Our target is an ImmA/IrrE family metallo-endopeptidase from Leptotrichia.

Target sequence: MDKIKILGQTYNIIEKDMKNEEVIFGEIEYLTNTIIINKKMQEEKKKITLLHEVLHAIFSQLRLDEKINESENLISSLAESLYMFLNENKNFISF

Starting minibinder: DKEERKLERLAEILLEVLIKRLKSGKRYRSFYIGVSSKRFINLLKRLLNRNKTLRELVERKRVRFYLSYDDKSRNLRIYLLTRARA

In silico complex, binder last:
Amino acid sequence: MDKIKILGQTYNIIEKDMKNEEVIFGEIEYLTNTIIINKKMQEEKKKITLLHEVLHAIFSQLRLDEKINESENLISSLAESLYMFLNENKNFISF
Amino acid sequence: DKEERKLERLAEILLEVLIKRLKSGKRYRSFYIGVSSKRFINLLKRLLNRNKTLRELVERKRVRFYLSYDDKSRNLRIYLLTRARA
């Protein structure tokens, strides 16, 4: 998956070899709508991290309270919970 | 001892990444950092506050630089955004 739509905006998804920056799991560049995922992570961790970044992108586009938009506690919890739910309930939503 | 040296190395790597990103003009972004230790966060904050190169870059480039850390989730996010005009 190298492009996704988030609330009508197209985001680029790039898996990147971080070289000496391996402490970075994920990154959003807001000017180019680009999400960067650390290529060397395990595949399940990549998927959870992608969902984490997608939630940050969604919240940045919504007109929510700033405390909600920047809450790592909320976003990280949602990313893990939604990932587990979707992984355990494949075909929950069919389009 | 051994763990603290690992955390210092990781914080130094992250500092180098931030300086490199600022020098190259790469701002208006945020990072999800995979180290989730309170000890690491405190060490990182100390290193960032002491580094003259980082401080000068942040001021000269007019970057809004800050950390968002949640102790419960132990997730760290670093923001490099455009600073509003003073």

All structures and binding effects here are computed, and none has been tested experimentally.

## Variant 1: Y28N/Y32F

We begin with Y28N/Y32F, in the binder's first strand. Y28 pairs its backbone with target Y30 and rests against target Y30 and L31. Y32 pairs with target F25 and G26, and also touches T49 and H52.

Here's what Y28N/Y32F does to this binder: it raises predicted affinity, giving us a new running best. Both positions keep their backbone hydrogen bonds. N28 still touches target L31, and F32 retains the tyrosine's packing. Perhaps the hydroxyl at 32 is unnecessary, or a smaller residue fits better at 28, but we can't separate the two.

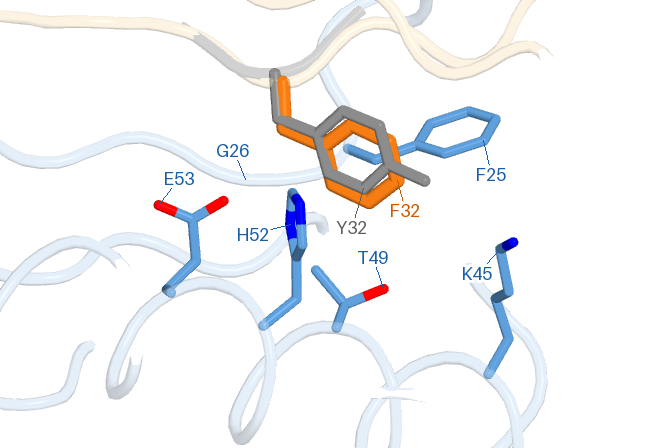
Y32F near target F25, G26, T49 and H52, with the old side chain gray, the new one orange and target residues blue. Each close-up shows one of several predicted models, with close polar atoms joined by dashes; the description keeps to bonds found in a majority of the models.

## Variant 2: Y79K

Next is Y79K, in the third strand, where tyrosine lies against target E70.

Introducing Y79K sharply lowers predicted affinity, so we keep the tyrosine. Lysine might seem a natural partner for glutamate, yet it only grazes target Y30 and E70. A broad ring probably covers this surface better than a flexible, charged chain.

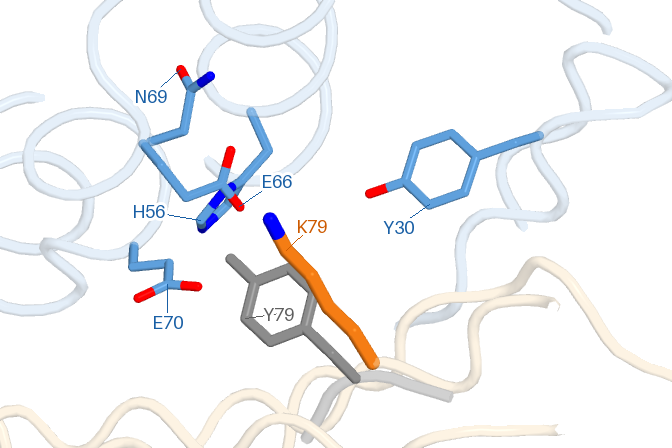
Y79K beside target Y30, H56 and E70.

## Variant 3: V17R/R21K

V17R/R21K changes the first helix. V17 touches target E21, while R21 forms salt bridges with target E21 and E27.

Given V17R/R21K, the variant is expected to roughly equal the running best, which stays in place. R17 picks up a salt bridge to target E21, while K21 hardly reaches target E27. The gain and loss may cancel.

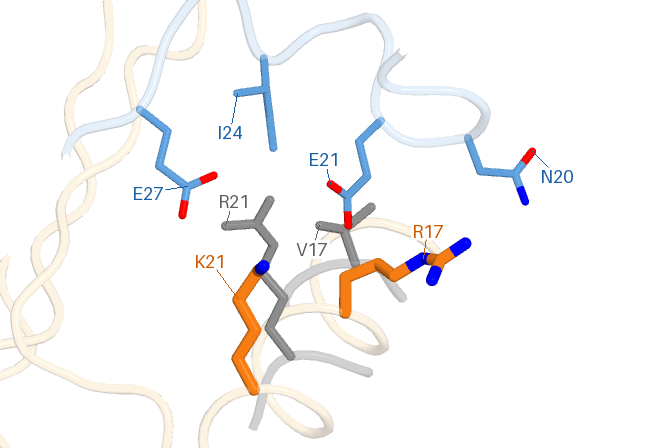
V17R/R21K near target E21, I24 and E27.

## Variant 4: I13V

In the same helix, I13V shortens a side chain with no lasting target contact.

With I13V, the modeled association seems to hold, and we stay with the running best. Valine only brushes target N20, so this position probably contributes little to the interface.

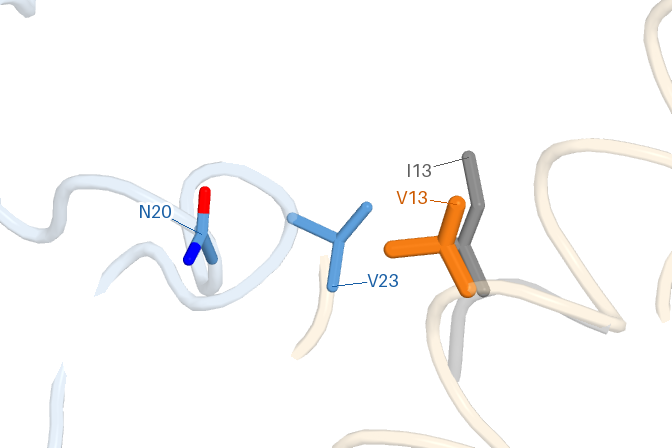
I13V near target N20 and V23.

## Variant 5: R77A

R77A takes us to the third strand, where arginine forms a salt bridge with target E53 and leans on target H56.

Here's the takeaway for R77A: predicted binding deteriorates, and arginine stays. Alanine scarcely reaches target H56 or E72. Losing both charge and reach is the likely cost.

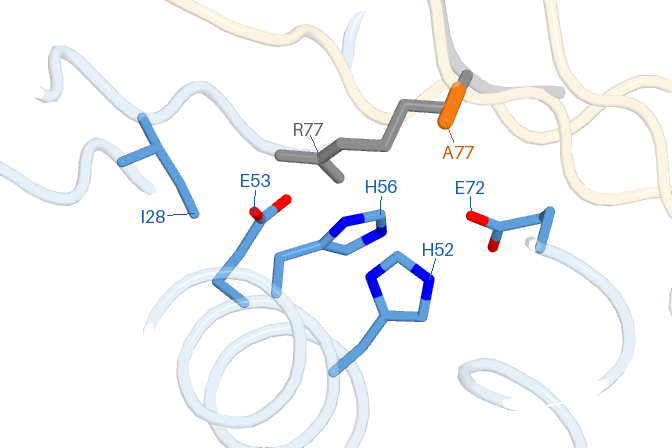
R77A facing target E53, H56 and E72.

## Variant 6: N28F

N28F puts a ring back in the first strand, where N28 pairs with target Y30 and touches target L31.

Here's what N28F does to this binder: it greatly lowers predicted affinity, so we retain asparagine. Phenylalanine keeps the backbone pairing but packs against target Y30 instead of L31. Farther away, binder R64 and Y66 lose polar contacts. A small polar residue may suit this spot better, which would also fit the first variant.

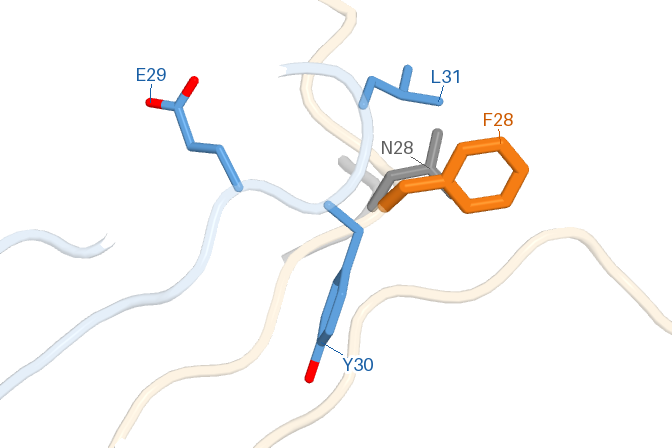
N28F beside target E29, Y30 and L31.

## Variant 7: F31I/F32N

F31I/F32N removes neighboring rings from the first strand. F31 rests on target I24 and E27, and F32 contacts target F25, G26, T49 and H52.

Introducing F31I/F32N leaves predicted affinity about the same, and we don't carry it forward. I31 keeps the old contacts. N32 gives up most of the ring's packing, but keeps the backbone pairing and hydrogen-bonds to target E53. That new bond may compensate, and the pairing may matter more than either ring.

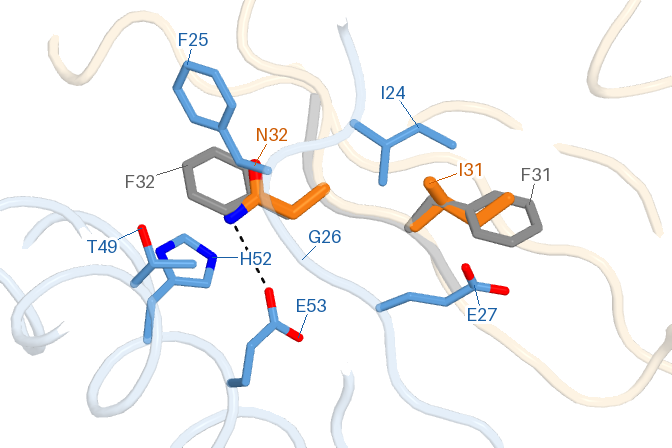
F31I/F32N near target I24, F25, G26, E27 and E53.

## Variant 8: R77M

R77M offers a long, neutral side chain in place of the arginine that contacts target E53 and H56.

Given R77M, the variant is expected to fall short of the running best, and we set it aside. Methionine lies against target H52 and H56, but has no charge to pair with E53. Packing alone apparently can't replace the salt bridge.

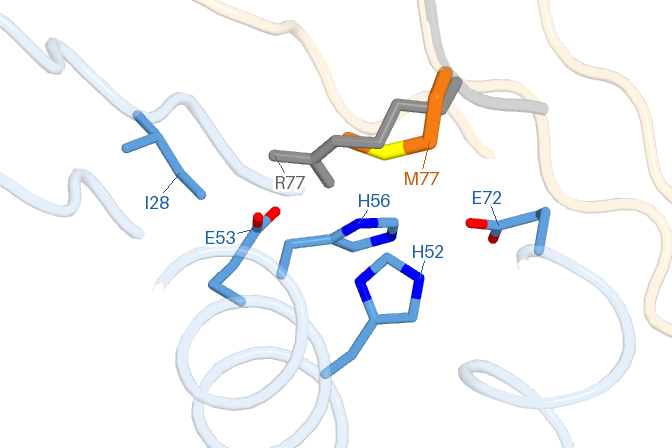
R77M near target H52, E53 and H56.

## Variant 9: R77E

R77E reverses the charge at that same site, opposite target E53 and H56.

With R77E, the modeled association seems to deteriorate, so arginine remains. Glutamate hydrogen-bonds to target H56, but sits close to the acidic target residues E53 and E72. That bond probably can't make up for trading attraction for repulsion.

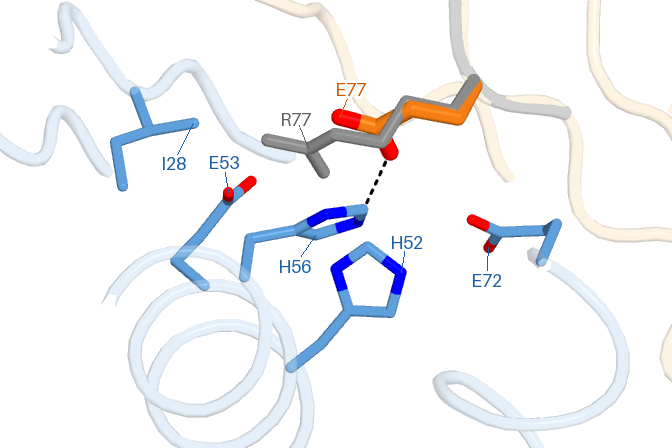
R77E near target E53, H56 and E72.

## Variant 10: Y66D/Y79F

Y66D/Y79F changes the second and third strands. Both tyrosines touch target E70, and Y66 also hydrogen-bonds to it.

Here's the takeaway for Y66D/Y79F: predicted binding improves, and this becomes the running best. F79 keeps a ring against target E70, and binder R64 gains a salt bridge to that glutamate. Yet D66 puts a negative charge near it too, so the contacts don't fully explain the gain, and neither replacement can claim it alone.

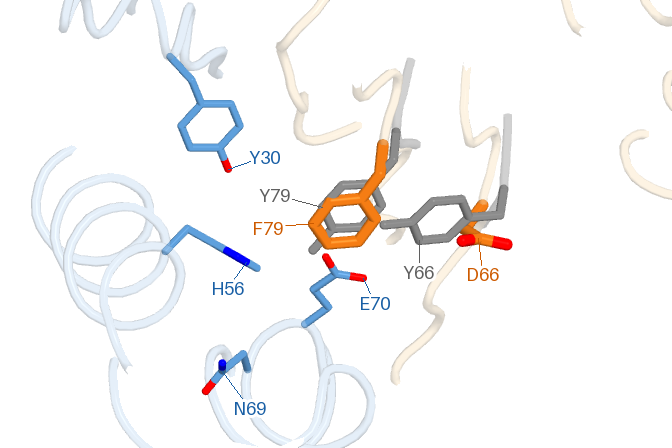
Y66D/Y79F near target Y30, H56 and E70.

## Variant 11: N75V

N75V alters a third-strand residue that touches target E72 and hydrogen-bonds to target S76.

Here's what N75V does to this binder: it lowers predicted affinity substantially, and we keep asparagine. Valine's side chain can't make the hydrogen bond and hardly meets either residue. Binder R64 and F79 also lose their contacts with target E70, suggesting that N75 helps position this side of the sheet.

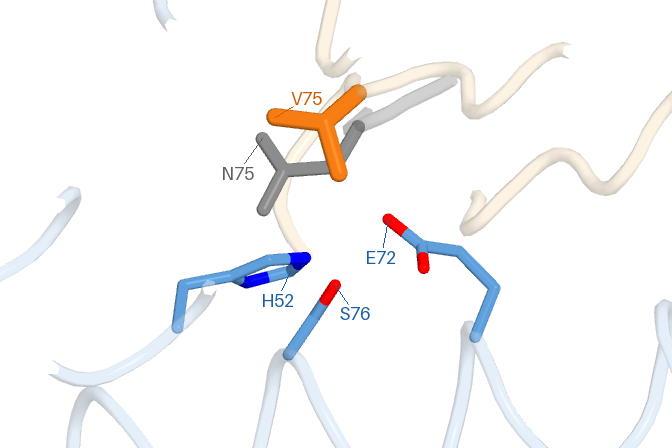
N75V near target H52, E72 and S76.

## Variant 12: R21N/G34L

Now consider R21N/G34L. The helix residue R21 bridges to target E21 and E27, while G34, in the first strand, pairs its backbone with target V23.

Introducing R21N/G34L causes a large drop in predicted affinity, and neither replacement is kept. N21 has no steady contact, and L34 packs against target F25. Unlike the third variant, this one supplies no substitute positive charge. That may explain the drop, though leucine could contribute too.

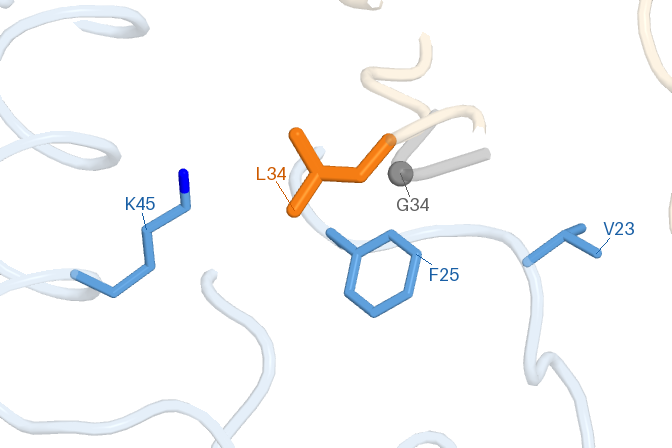
G34L near target V23, F25 and K45.

## Variant 13: R29F

R29F replaces a first-strand arginine that lies against target E29 and forms salt bridges with target E27 and E29.

Given R29F, the variant is expected to surpass the running best, and it takes over. Phenylalanine keeps the packing against target E29, while K26, in a binder loop, takes up the salt bridges. The likely benefit is a ring that favors strand structure and covers the surface, while a neighbor supplies the charge.

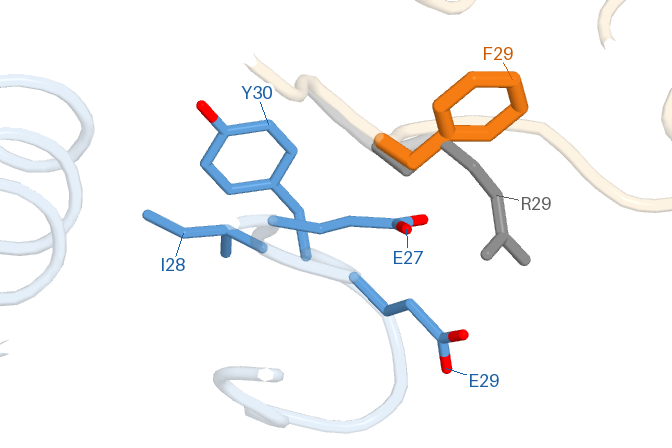
R29F beside target E27, I28, E29 and Y30.

## Variant 14: V17P/F29Y

V17P/F29Y changes the helix valine touching target E21 and the new ring resting on target E29.

With V17P/F29Y, the modeled association seems to deteriorate badly, so we discard both. Each position keeps its contact, but binder K26 loses its bridge to target E27, and binder S30 loses its hold on target Y30. Proline tends to disrupt helices, making it the likelier cause, though we can't clear the tyrosine.

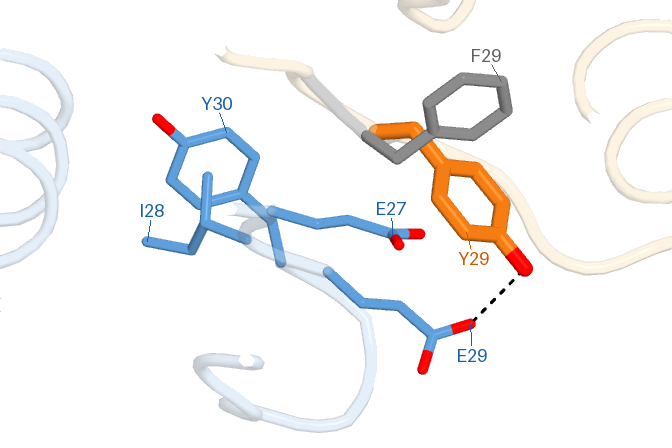
F29Y beside target E27, E29 and Y30.

## Variant 15: S73R

S73R lengthens a binder loop residue that only skims target S76.

Here's the takeaway for S73R: predicted binding deteriorates sharply, and serine stays. Arginine gains hydrogen bonds to target N73 and S77 and a salt bridge to target E80. However, binder K26, R64 and D70 each lose a polar contact. Accommodating the long side chain may shift the binder at the expense of established interactions.

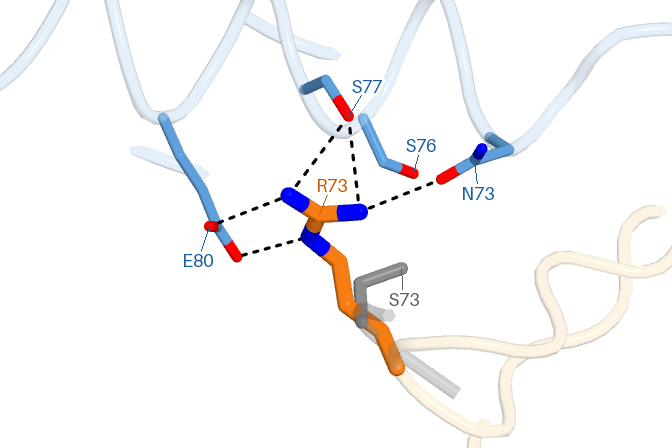
S73R near target N73, S76, S77 and E80.

## Variant 16: S73R/L81K

S73R/L81K again replaces the serine near target S76, along with the third-strand leucine resting on target Y30.

Here's what S73R/L81K does to this binder: it lowers predicted affinity, leaving the running best unchanged. R73 again reaches target E80, and K81 bridges to target E66 and E70. The loss is smaller than with S73R alone, so lysine may offset some of the cost, but we don't see L81K by itself.

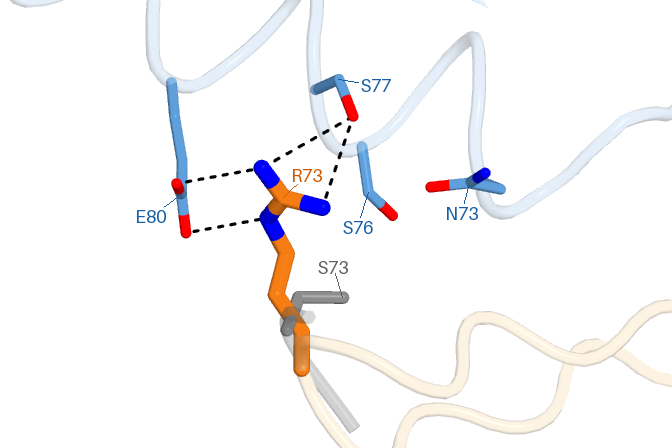
S73R in the double replacement, near target S76, S77 and E80.

## Variant 17: R77N

R77N puts a short, neutral amide where arginine bridges to target E53 and touches target H56 and E72.

Introducing R77N lowers predicted affinity steeply, and we again keep arginine. Asparagine packs against target H56 and hydrogen-bonds to it, but loses the link to E53. As with alanine, methionine and glutamate, the missing positive charge is the likely problem.

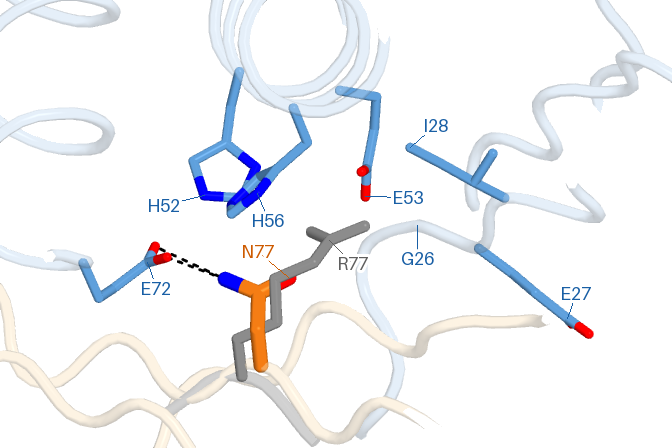
R77N near target E53, H56 and E72.

## Variant 18: G34E/D66L

G34E/D66L changes the first and second strands. G34 now makes only faint contact with target F25, and D66 sits near the like charge of target E70.

Given G34E/D66L, the variant is expected to roughly match the running best, so we don't adopt it. E34 touches target F25 and bridges to target K45, while L66 packs against target E66 and E70. Binder K26 and R64 each lose a salt bridge, perhaps canceling those gains.

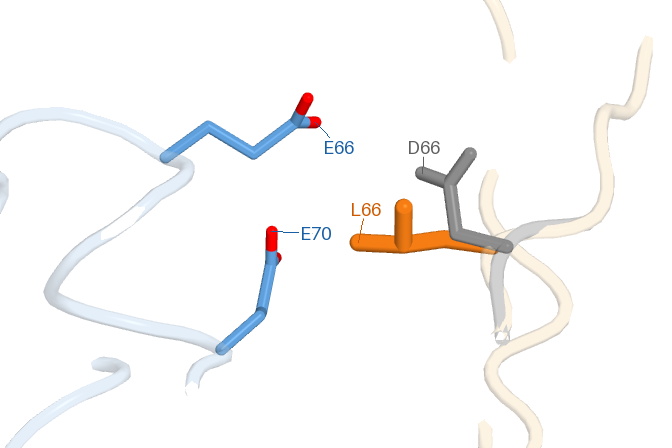
D66L beside target E66 and E70.

## Variant 19: G34E

G34E alone replaces the glycine next to target F25.

With G34E, the modeled association seems to hold, and the running best stands. Glutamate again reaches target F25 and K45, perhaps gaining little because exposed salt bridges compete with water. The similar outcome with and without D66L suggests that replacement is roughly neutral too.

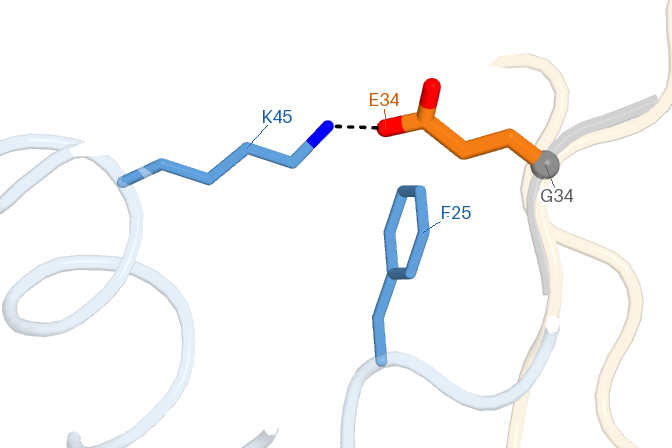
G34E near target F25 and K45.

## What this target wants

The overall best is variant 13, carrying Y28N/R29F/Y32F/Y66D/Y79F. It is predicted to bind far better than the starting design, with a confidently modeled interface.

Final sequence: DKEERKLERLAEILLEVLIKRLKSGKRNFSFFIGVSSKRFINLLKRLLNRNKTLRELVERKRVRFDLSYDDKSRNLRIFLLTRARA

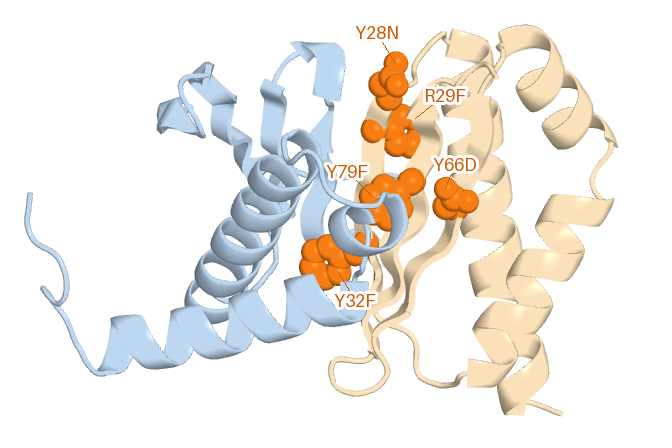
The final complex, with the target pale blue, the binder pale orange and side chains that differ from the start as orange spheres.

The predictions favor a binder that pairs its first strand with the target's, through the backbones of binder residues 28, 30 and 32. Along that strand, they favor asparagine over phenylalanine at 28, and phenylalanine at 29 with K26 nearby to meet target E27 and E29. Binder positions 31 and 32 carry rings, though isoleucine and asparagine are tolerated together.

The target's acidic surface appears to want well-placed positive charge. The clearest case is binder R77 against target E53, where every replacement tried weakens predicted binding. Binder R21 meets target E21 and E27, and binder R64 meets target E66 and E70. In the third strand, the models favor a hydrogen-bonding asparagine at 75 and an aromatic ring at 79, while binder positions 13, 34 and 66 allow some latitude.

The predictions argue against lysine at binder position 79, arginine at 73 and, less certainly, proline at 17 or stripping the positive charge around 21. Above all, they favor preserving the established network of contacts, since a new salt bridge can bring no net gain when others give way.